The target is a phage head-tail adapter protein from Bacillota, possibly a single domain of it, and the starting design is a 92-residue helical minibinder. All structures and effects on binding described here are computed, and none comes from an experiment.

Target sequence: MRYDTPIFFQKIEHGAYDAATGNYGPQTISETRRMASVFDTGVDMMRLIYGRIEDGSVTAHIQNHYDRAFDRIRIGEKLYKVERARNLRHKQTFVLTEVQE

Starting design: GGGEGEENKSEEENDRIYRLARRLLSEFLAELRRDPDFNKKTILKEPHKRRLARRMKRYGYAFIKRNPSLSSPSDALDFMFFFIIAVAERLN

Predicted structure:
Amino acid sequence: MRYDTPIFFQKIEHGAYDAATGNYGPQTISETRRMASVFDTGVDMMRLIYGRIEDGSVTAHIQNHYDRAFDRIRIGEKLYKVERARNLRHKQTFVLTEVQE
Amino acid sequence: GGGEGEENKSEEENDRIYRLARRLLSEFLAELRRDPDFNKKTILKEPHKRRLARRMKRYGYAFIKRNPSLSSPSDALDFMFFFIIAVAERLN
């Protein structure tokens, strides 16, 4: 598998605080793209070790470290939360589960 | 999960465990390719996927048992994690 899938690290930013209302304004989402190798995590194999992995789990590798704060990863039209991440010397591994709600 | 709760191994420690997982991956794939019943087109489809998972578990834990550097529960779990991912990446 090649690193041919773009993934987008999303950072959700609070809008400016509006002292008149006591609320923040509209949030914004910034994205940073990385090229990744994305593949099905192998649900049965992960269940053998961790006792839980849900449908929709994928694994993504990037050939660097994403060191900025982020909230979610978008791949295509789907959003994912990070269940697990590991830094290797020259790559980073993410196990992701899809979020819909 | 097993092991300690919030754990961040160093990149060096992760890389050591990952290299061990890749060593087993190499041996495991060579053995699969010599298996006359192995078929790359169907290995990730049921029921073959379930059988593959059982073989991976056997090979992974046997490797852990013979490698004292993987004796801690946390290292053993990370080793199995990296091995599973490496196999999945290679066979997809």

The binder's helix 3 lies across the target's strands and adjoining helix, with binder Phe81 among target Met46, Tyr50, Arg84, Arg86, Thr93 and Val95. Helix 2 covers target Met45 and Leu48, while helix 1 follows the target loop around Leu88. Each mutant is built from the running best, initially this design, and compared with it. Replacements always refer to binder residues.

## Mutant 1

Variant p.Leu25Ala is predicted to be affinity-enhancing and becomes the running best. Neither side chain at this helix 1 position holds a steady contact with the target, so the effect is probably indirect. The binder shifts, bringing its Leu44 against target Thr41 and relieving the close approach of its Glu46 to the like-charged target Asp44.

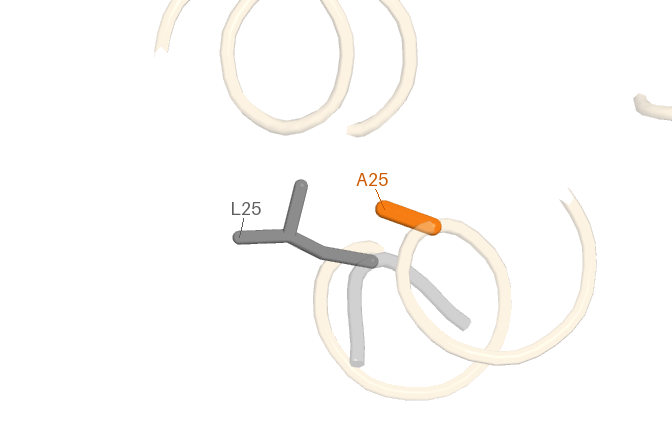
Close-up of p.Leu25Ala, with the old side chain gray and the new one orange; target residues, blue in the close-ups, are too distant to appear here. Dashes in these pictures mark polar contacts in a single prediction; the description keeps to bonds found in a majority of the models.

## Mutant 2

In the model, p.Ile84Met appears strongly detrimental to binding. Methionine keeps this helix 3 position against target Met45, Met46 and Ile49 but loses Gly42, and the repulsive approach to target Asp44 returns. Compact, branched isoleucine may fit this surface better than a long, flexible chain.

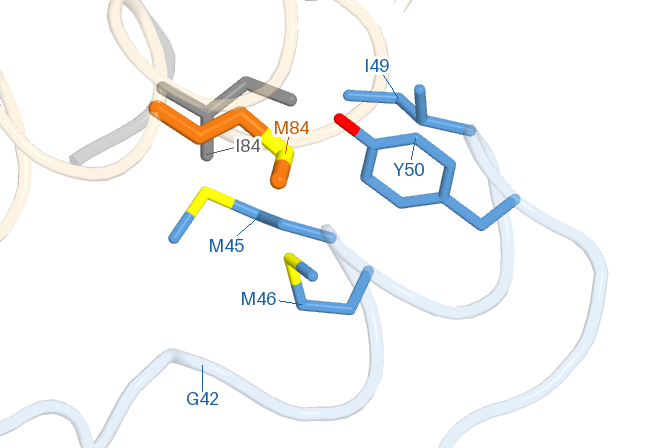
p.Ile84Met with target Gly42, Met45, Met46, Ile49 and Tyr50.

## Mutant 3

The p.Glu7Trp form is predicted to grip the target about as tightly and is not retained. This loop position has no stable contact as glutamate, and tryptophan only grazes target Arg86, probably burying too little surface to matter.

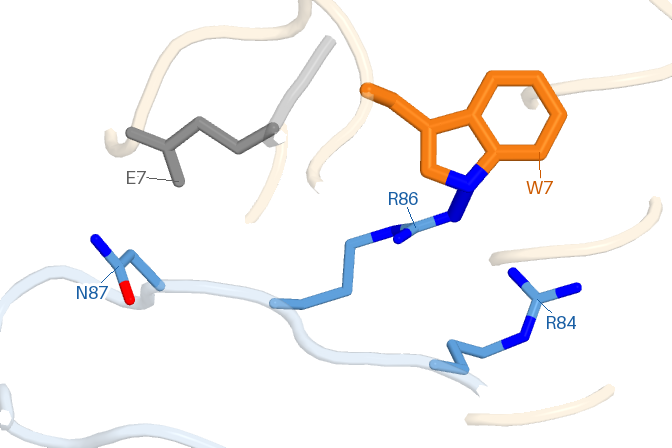
p.Glu7Trp with target Arg84, Arg86 and Asn87.

## Mutant 4

The p.Glu11Pro + p.Leu77Asp variant is the stronger predicted binder and becomes the running best. In helix 1, Pro11 gives up the hydrogen bond to target His65 but stays against Asn87. In helix 3, Asp77 trades leucine's contact with target Tyr50 for a salt bridge to Arg84, and binder Glu89 gains a hydrogen bond to target His61. Charge pairing is a plausible benefit, although neither replacement is tested alone.

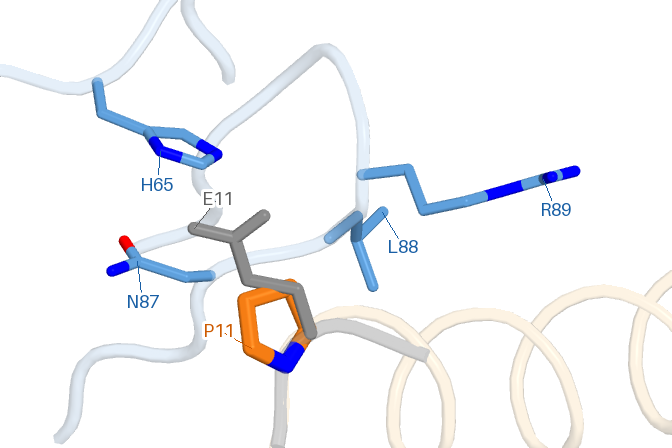
p.Glu11Pro with target His65, Asn87, Leu88 and Arg89.

## Mutant 5

The modelled complex with p.Phe81Trp holds together about as tightly as the running best, which stands. The larger ring in helix 3 keeps target Met46, Arg84 and Val95 and also reaches Ile53. Binder Ile85 meanwhile loses target Gly42, perhaps offsetting the gain.

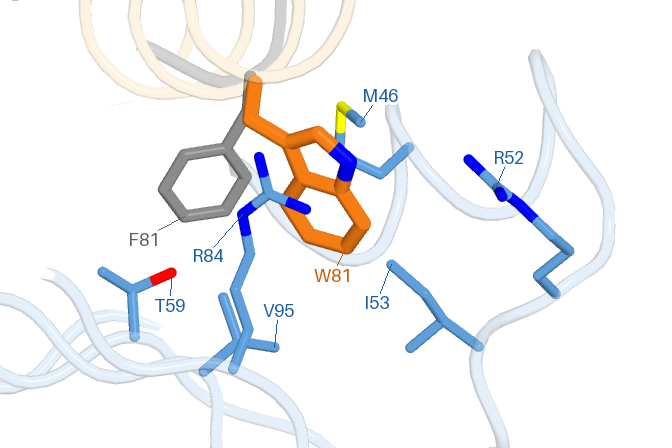
p.Phe81Trp with target Met46, Arg52, Ile53, Thr59, Arg84 and Val95.

## Mutant 6

Predicted binding of p.Asn14Leu + p.Met56Leu + p.Phe81Trp is superior, and all three replacements are carried forward. Leu14 in helix 1 loses the hydrogen bond to the backbone of target Asn87 but offers a nonpolar surface to Leu88 and the stem of Arg86. Leu56 in helix 2 stays on target Met45, and Trp81 again reaches target Ile53. Because tryptophan alone makes little difference, the gain presumably needs one or both leucines.

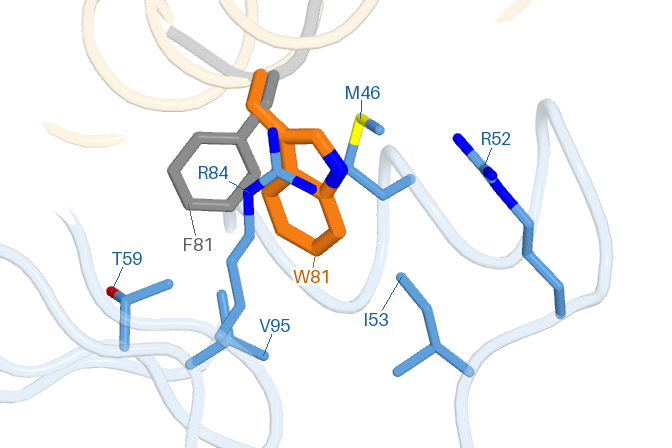
p.Phe81Trp with target Met46, Arg52, Ile53, Thr59, Arg84 and Val95.

## Mutant 7

Variant p.Pro11Gln + p.Tyr18Phe + p.Leu56Ile is predicted to be sharply affinity-lowering. Gln11 exchanges target Arg89 for His65 and Asn87. Phe18, also in helix 1, lacks the hydroxyl that hydrogen-bonds to target Lys91. Ile56 adds contact with target Ile49, but its β-branched side chain suits a helix less well than leucine. Any of these could contribute.

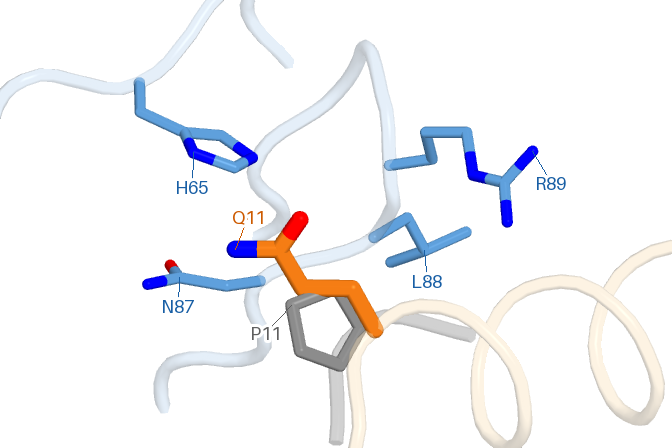
p.Pro11Gln with target His65, Asn87, Leu88 and Arg89.

## Mutant 8

The combination p.Leu14Asn + p.Asp77Asn + p.Trp81Phe appears detrimental to predicted binding. Asn14 recovers its backbone hydrogen bond but leaves target Arg86, and Phe81 falls short of target Ile53. Neutral Asn77 forfeits the salt bridges that aspartate makes in the running best with target Arg52 and Arg84. The charge probably matters, but its loss cannot be separated from the two reversions.

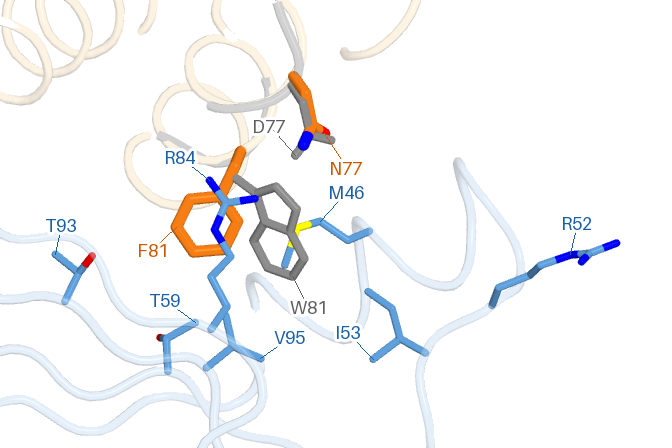
p.Trp81Phe and p.Asp77Asn with target Met46, Arg52, Ile53, Thr59, Arg84, Thr93 and Val95.

## Mutant 9

The p.Met80Trp form is expected to grip the target less tightly. Methionine in helix 3 only brushes target Met46 and Tyr50, whereas tryptophan rests against Tyr50. Binder Tyr61 loses both its hydrogen bond and its packing with that tyrosine, suggesting that the new ring displaces a better partner.

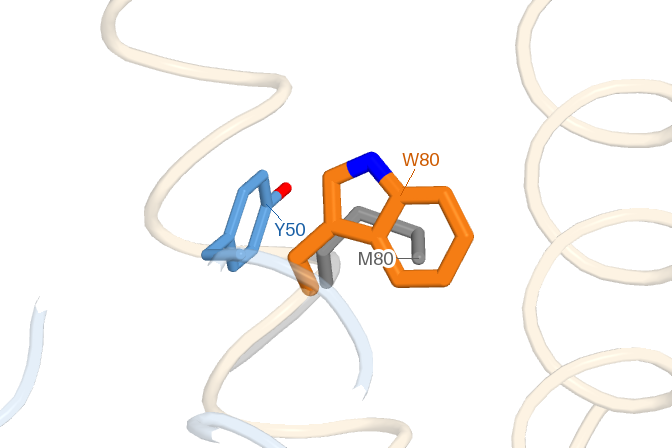
p.Met80Trp with target Tyr50.

## Mutant 10

The p.Arg19Glu + p.Leu52Phe + p.Asp77Trp variant is the weaker predicted binder. Glu19 removes a like-charge approach between helix 1 and target Arg89 but forms no lasting contact. Phe52 in helix 2 meets target Met45, as leucine does. Trp77 lies against target Met46 and Tyr50 at the expense of the salt bridges to Arg52 and Arg84, a likely but unisolated cause.

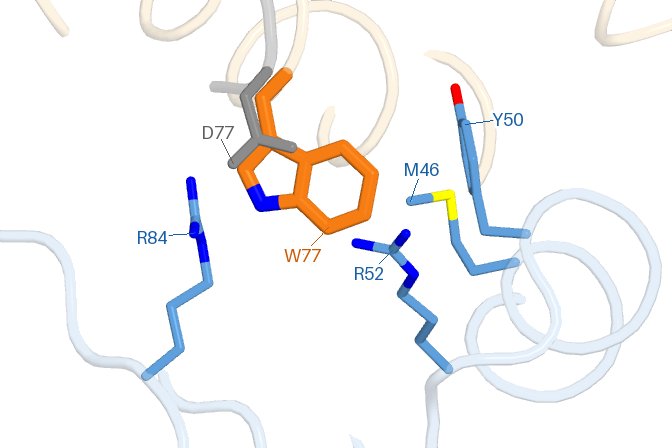
p.Asp77Trp with target Met46, Tyr50, Arg52 and Arg84.

## Mutant 11

The modelled complex with p.Phe82His is far less tight than the running best. Phenylalanine in helix 3 covers target Arg86 and Leu88, while histidine leaves both and only skims Thr93. Binder Asp78 also loses its packing against target Arg86. The smaller, more polar ring seems poorly suited to leucine and an arginine's aliphatic stem.

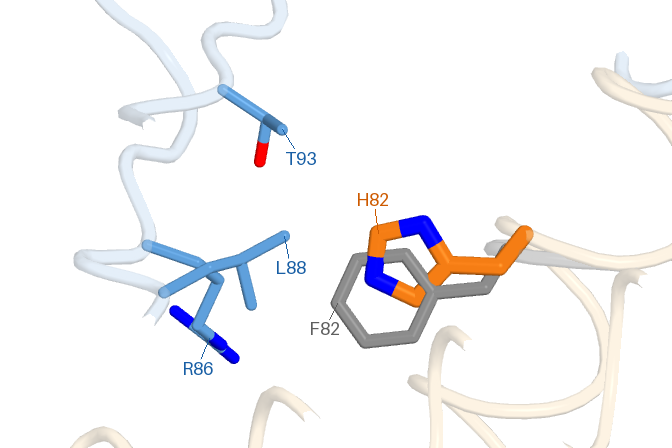
p.Phe82His with target Arg86, Leu88 and Thr93.

## Mutant 12

Predicted binding of p.Leu56Phe + p.Lys57Gln is markedly inferior. Phe56 leaves target Met45, Gln57 loosens lysine's hold on target Ile49, and both end up just grazing Ile49. Binder contacts with target Thr41, Leu48 and Tyr50 are also lost, suggesting that helix 2 sits less well. A new salt bridge from binder Glu6 to target Arg86 does not compensate.

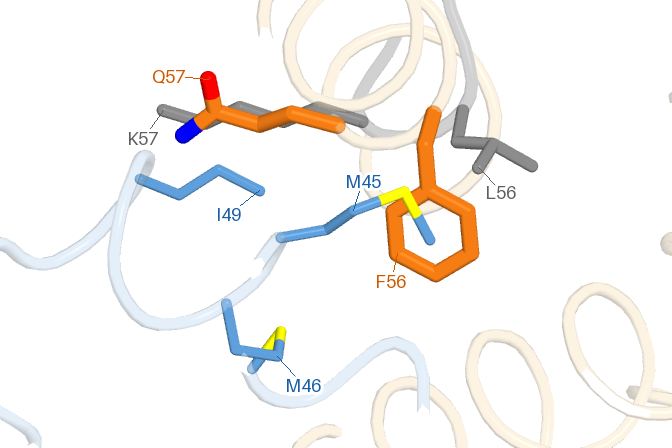
p.Leu56Phe and p.Lys57Gln with target Met45, Met46 and Ile49.

## Mutant 13

Variant p.Leu44Phe + p.Ile85Phe + p.Glu89Phe is predicted to be affinity-lowering. Phe44, in a loop, keeps target Thr41, and Phe89 in helix 3 keeps target Met1 and Phe39. Phe85 extends beyond target Thr59 to Phe39, Gly42, Val43 and Val95, while binder Asn92 loses its hydrogen bond to target Thr41. Crowding is possible, but the contacts offer no clear explanation.

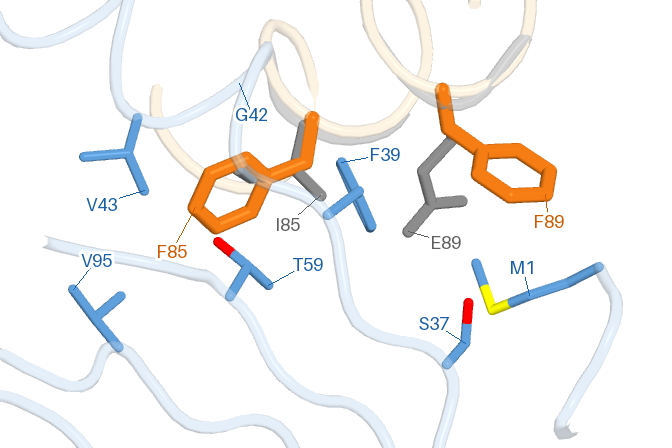
p.Ile85Phe and p.Glu89Phe with target Met1, Ser37, Phe39, Gly42, Val43, Thr59 and Val95.

## Mutant 14

In the model, p.Pro11Glu + p.Ala88Leu appears highly detrimental to binding. Glu11, like glutamine earlier, moves from target Arg89 toward His65 and Asn87. Binder Leu88 in helix 3 meets target Gly42 and Met45 instead of Thr41, which binder Leu44 also loses. This spot may need a small side chain, though the loss of proline could equally be responsible.

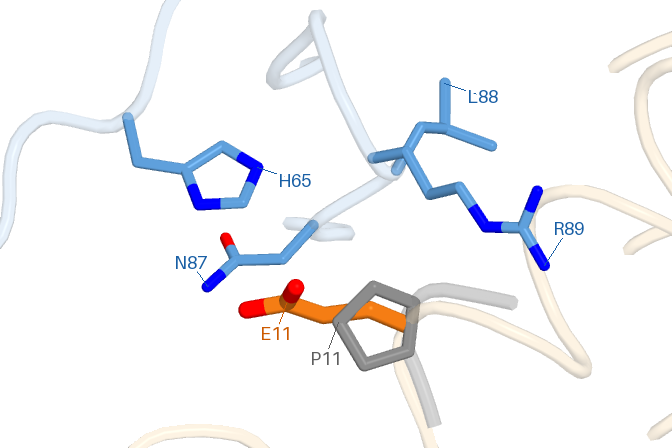
p.Pro11Glu with target His65, Asn87, Leu88 and Arg89.

## Mutant 15

The p.Lys49Arg form is expected to grip the target about as tightly and is not retained. Arginine in helix 2 still lies along target Met45 and Leu48 but loses contact with Asp44, including lysine's salt bridge. That bridge therefore seems dispensable when a long, positive side chain remains.

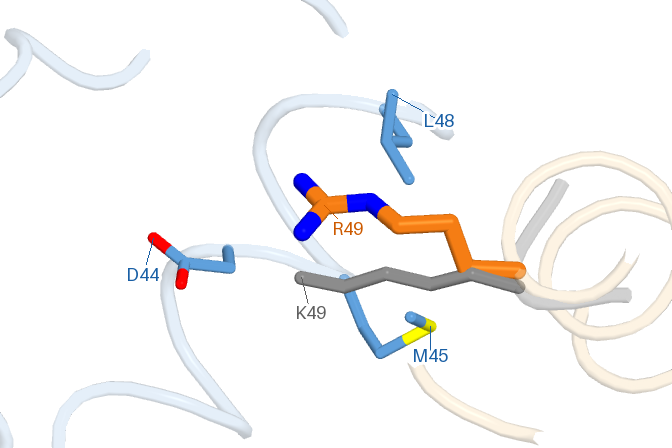
p.Lys49Arg with target Asp44, Met45 and Leu48.

## Mutant 16

The p.Lys49Ile + p.Glu89Ser variant is the weaker predicted binder. Ile49 keeps target Leu48 but loses Asp44 and Met45, and Ser89 keeps target Phe39 but loses Met1. Both side chains are shorter, so reduced coverage at either site could explain the result.

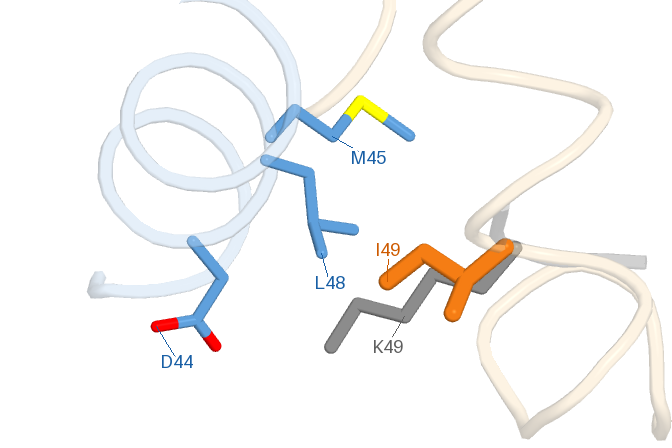
p.Lys49Ile with target Asp44, Met45 and Leu48.

## Final design

The best design is mutant 6, carrying p.Glu11Pro + p.Asn14Leu + p.Leu25Ala + p.Met56Leu + p.Leu77Asp + p.Phe81Trp. It is predicted to bind far better than the starting design, with a confidently modelled interface.

Final sequence: GGGEGEENKSPEELDRIYRLARRLASEFLAELRRDPDFNKKTILKEPHKRRLARRLKRYGYAFIKRNPSLSSPSDADDFMWFFIIAVAERLN

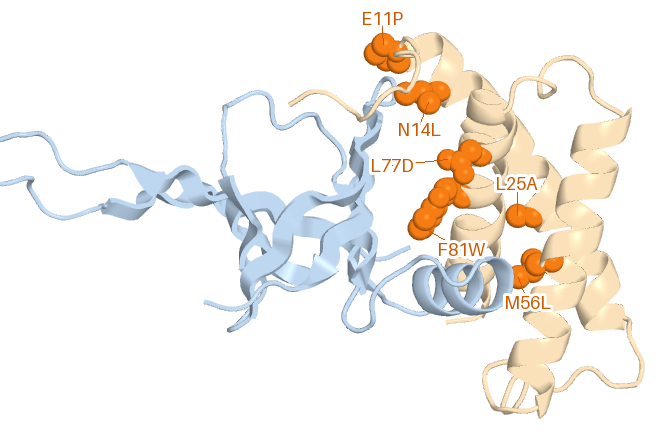
The final complex, with the target pale blue, the binder pale orange and side chains that differ from the start shown as orange spheres.

## What the target asks of a binder

The predictions favor a hydrophobic helix 3 core bordered by acidic residues. Single replacements give the clearest support to binder Phe82, over target Arg86 and Leu88, and binder Ile84, against target Met45, Met46 and Ile49. Position 81 accepts phenylalanine or tryptophan. Binder Asp77 and Asp78 complement the patch formed by target Arg52, Arg84 and Arg86, although the evidence for Asp77 comes from combined replacements and Asp78 is never varied.

Combined replacements also lean toward binder Pro11, Leu14 and Tyr18 along the target's Leu88 loop, and binder Leu56 on target Met45. Position 49 accepts lysine or arginine, and alanine at position 25 helps without touching the target.

The predictions disfavor histidine at binder position 82, methionine at 84 and tryptophan at 80, where it appears to dislodge binder Tyr61 from target Tyr50. More tentatively, they argue against removing the charge at 77 or adding bulk at 56, 85 and 88.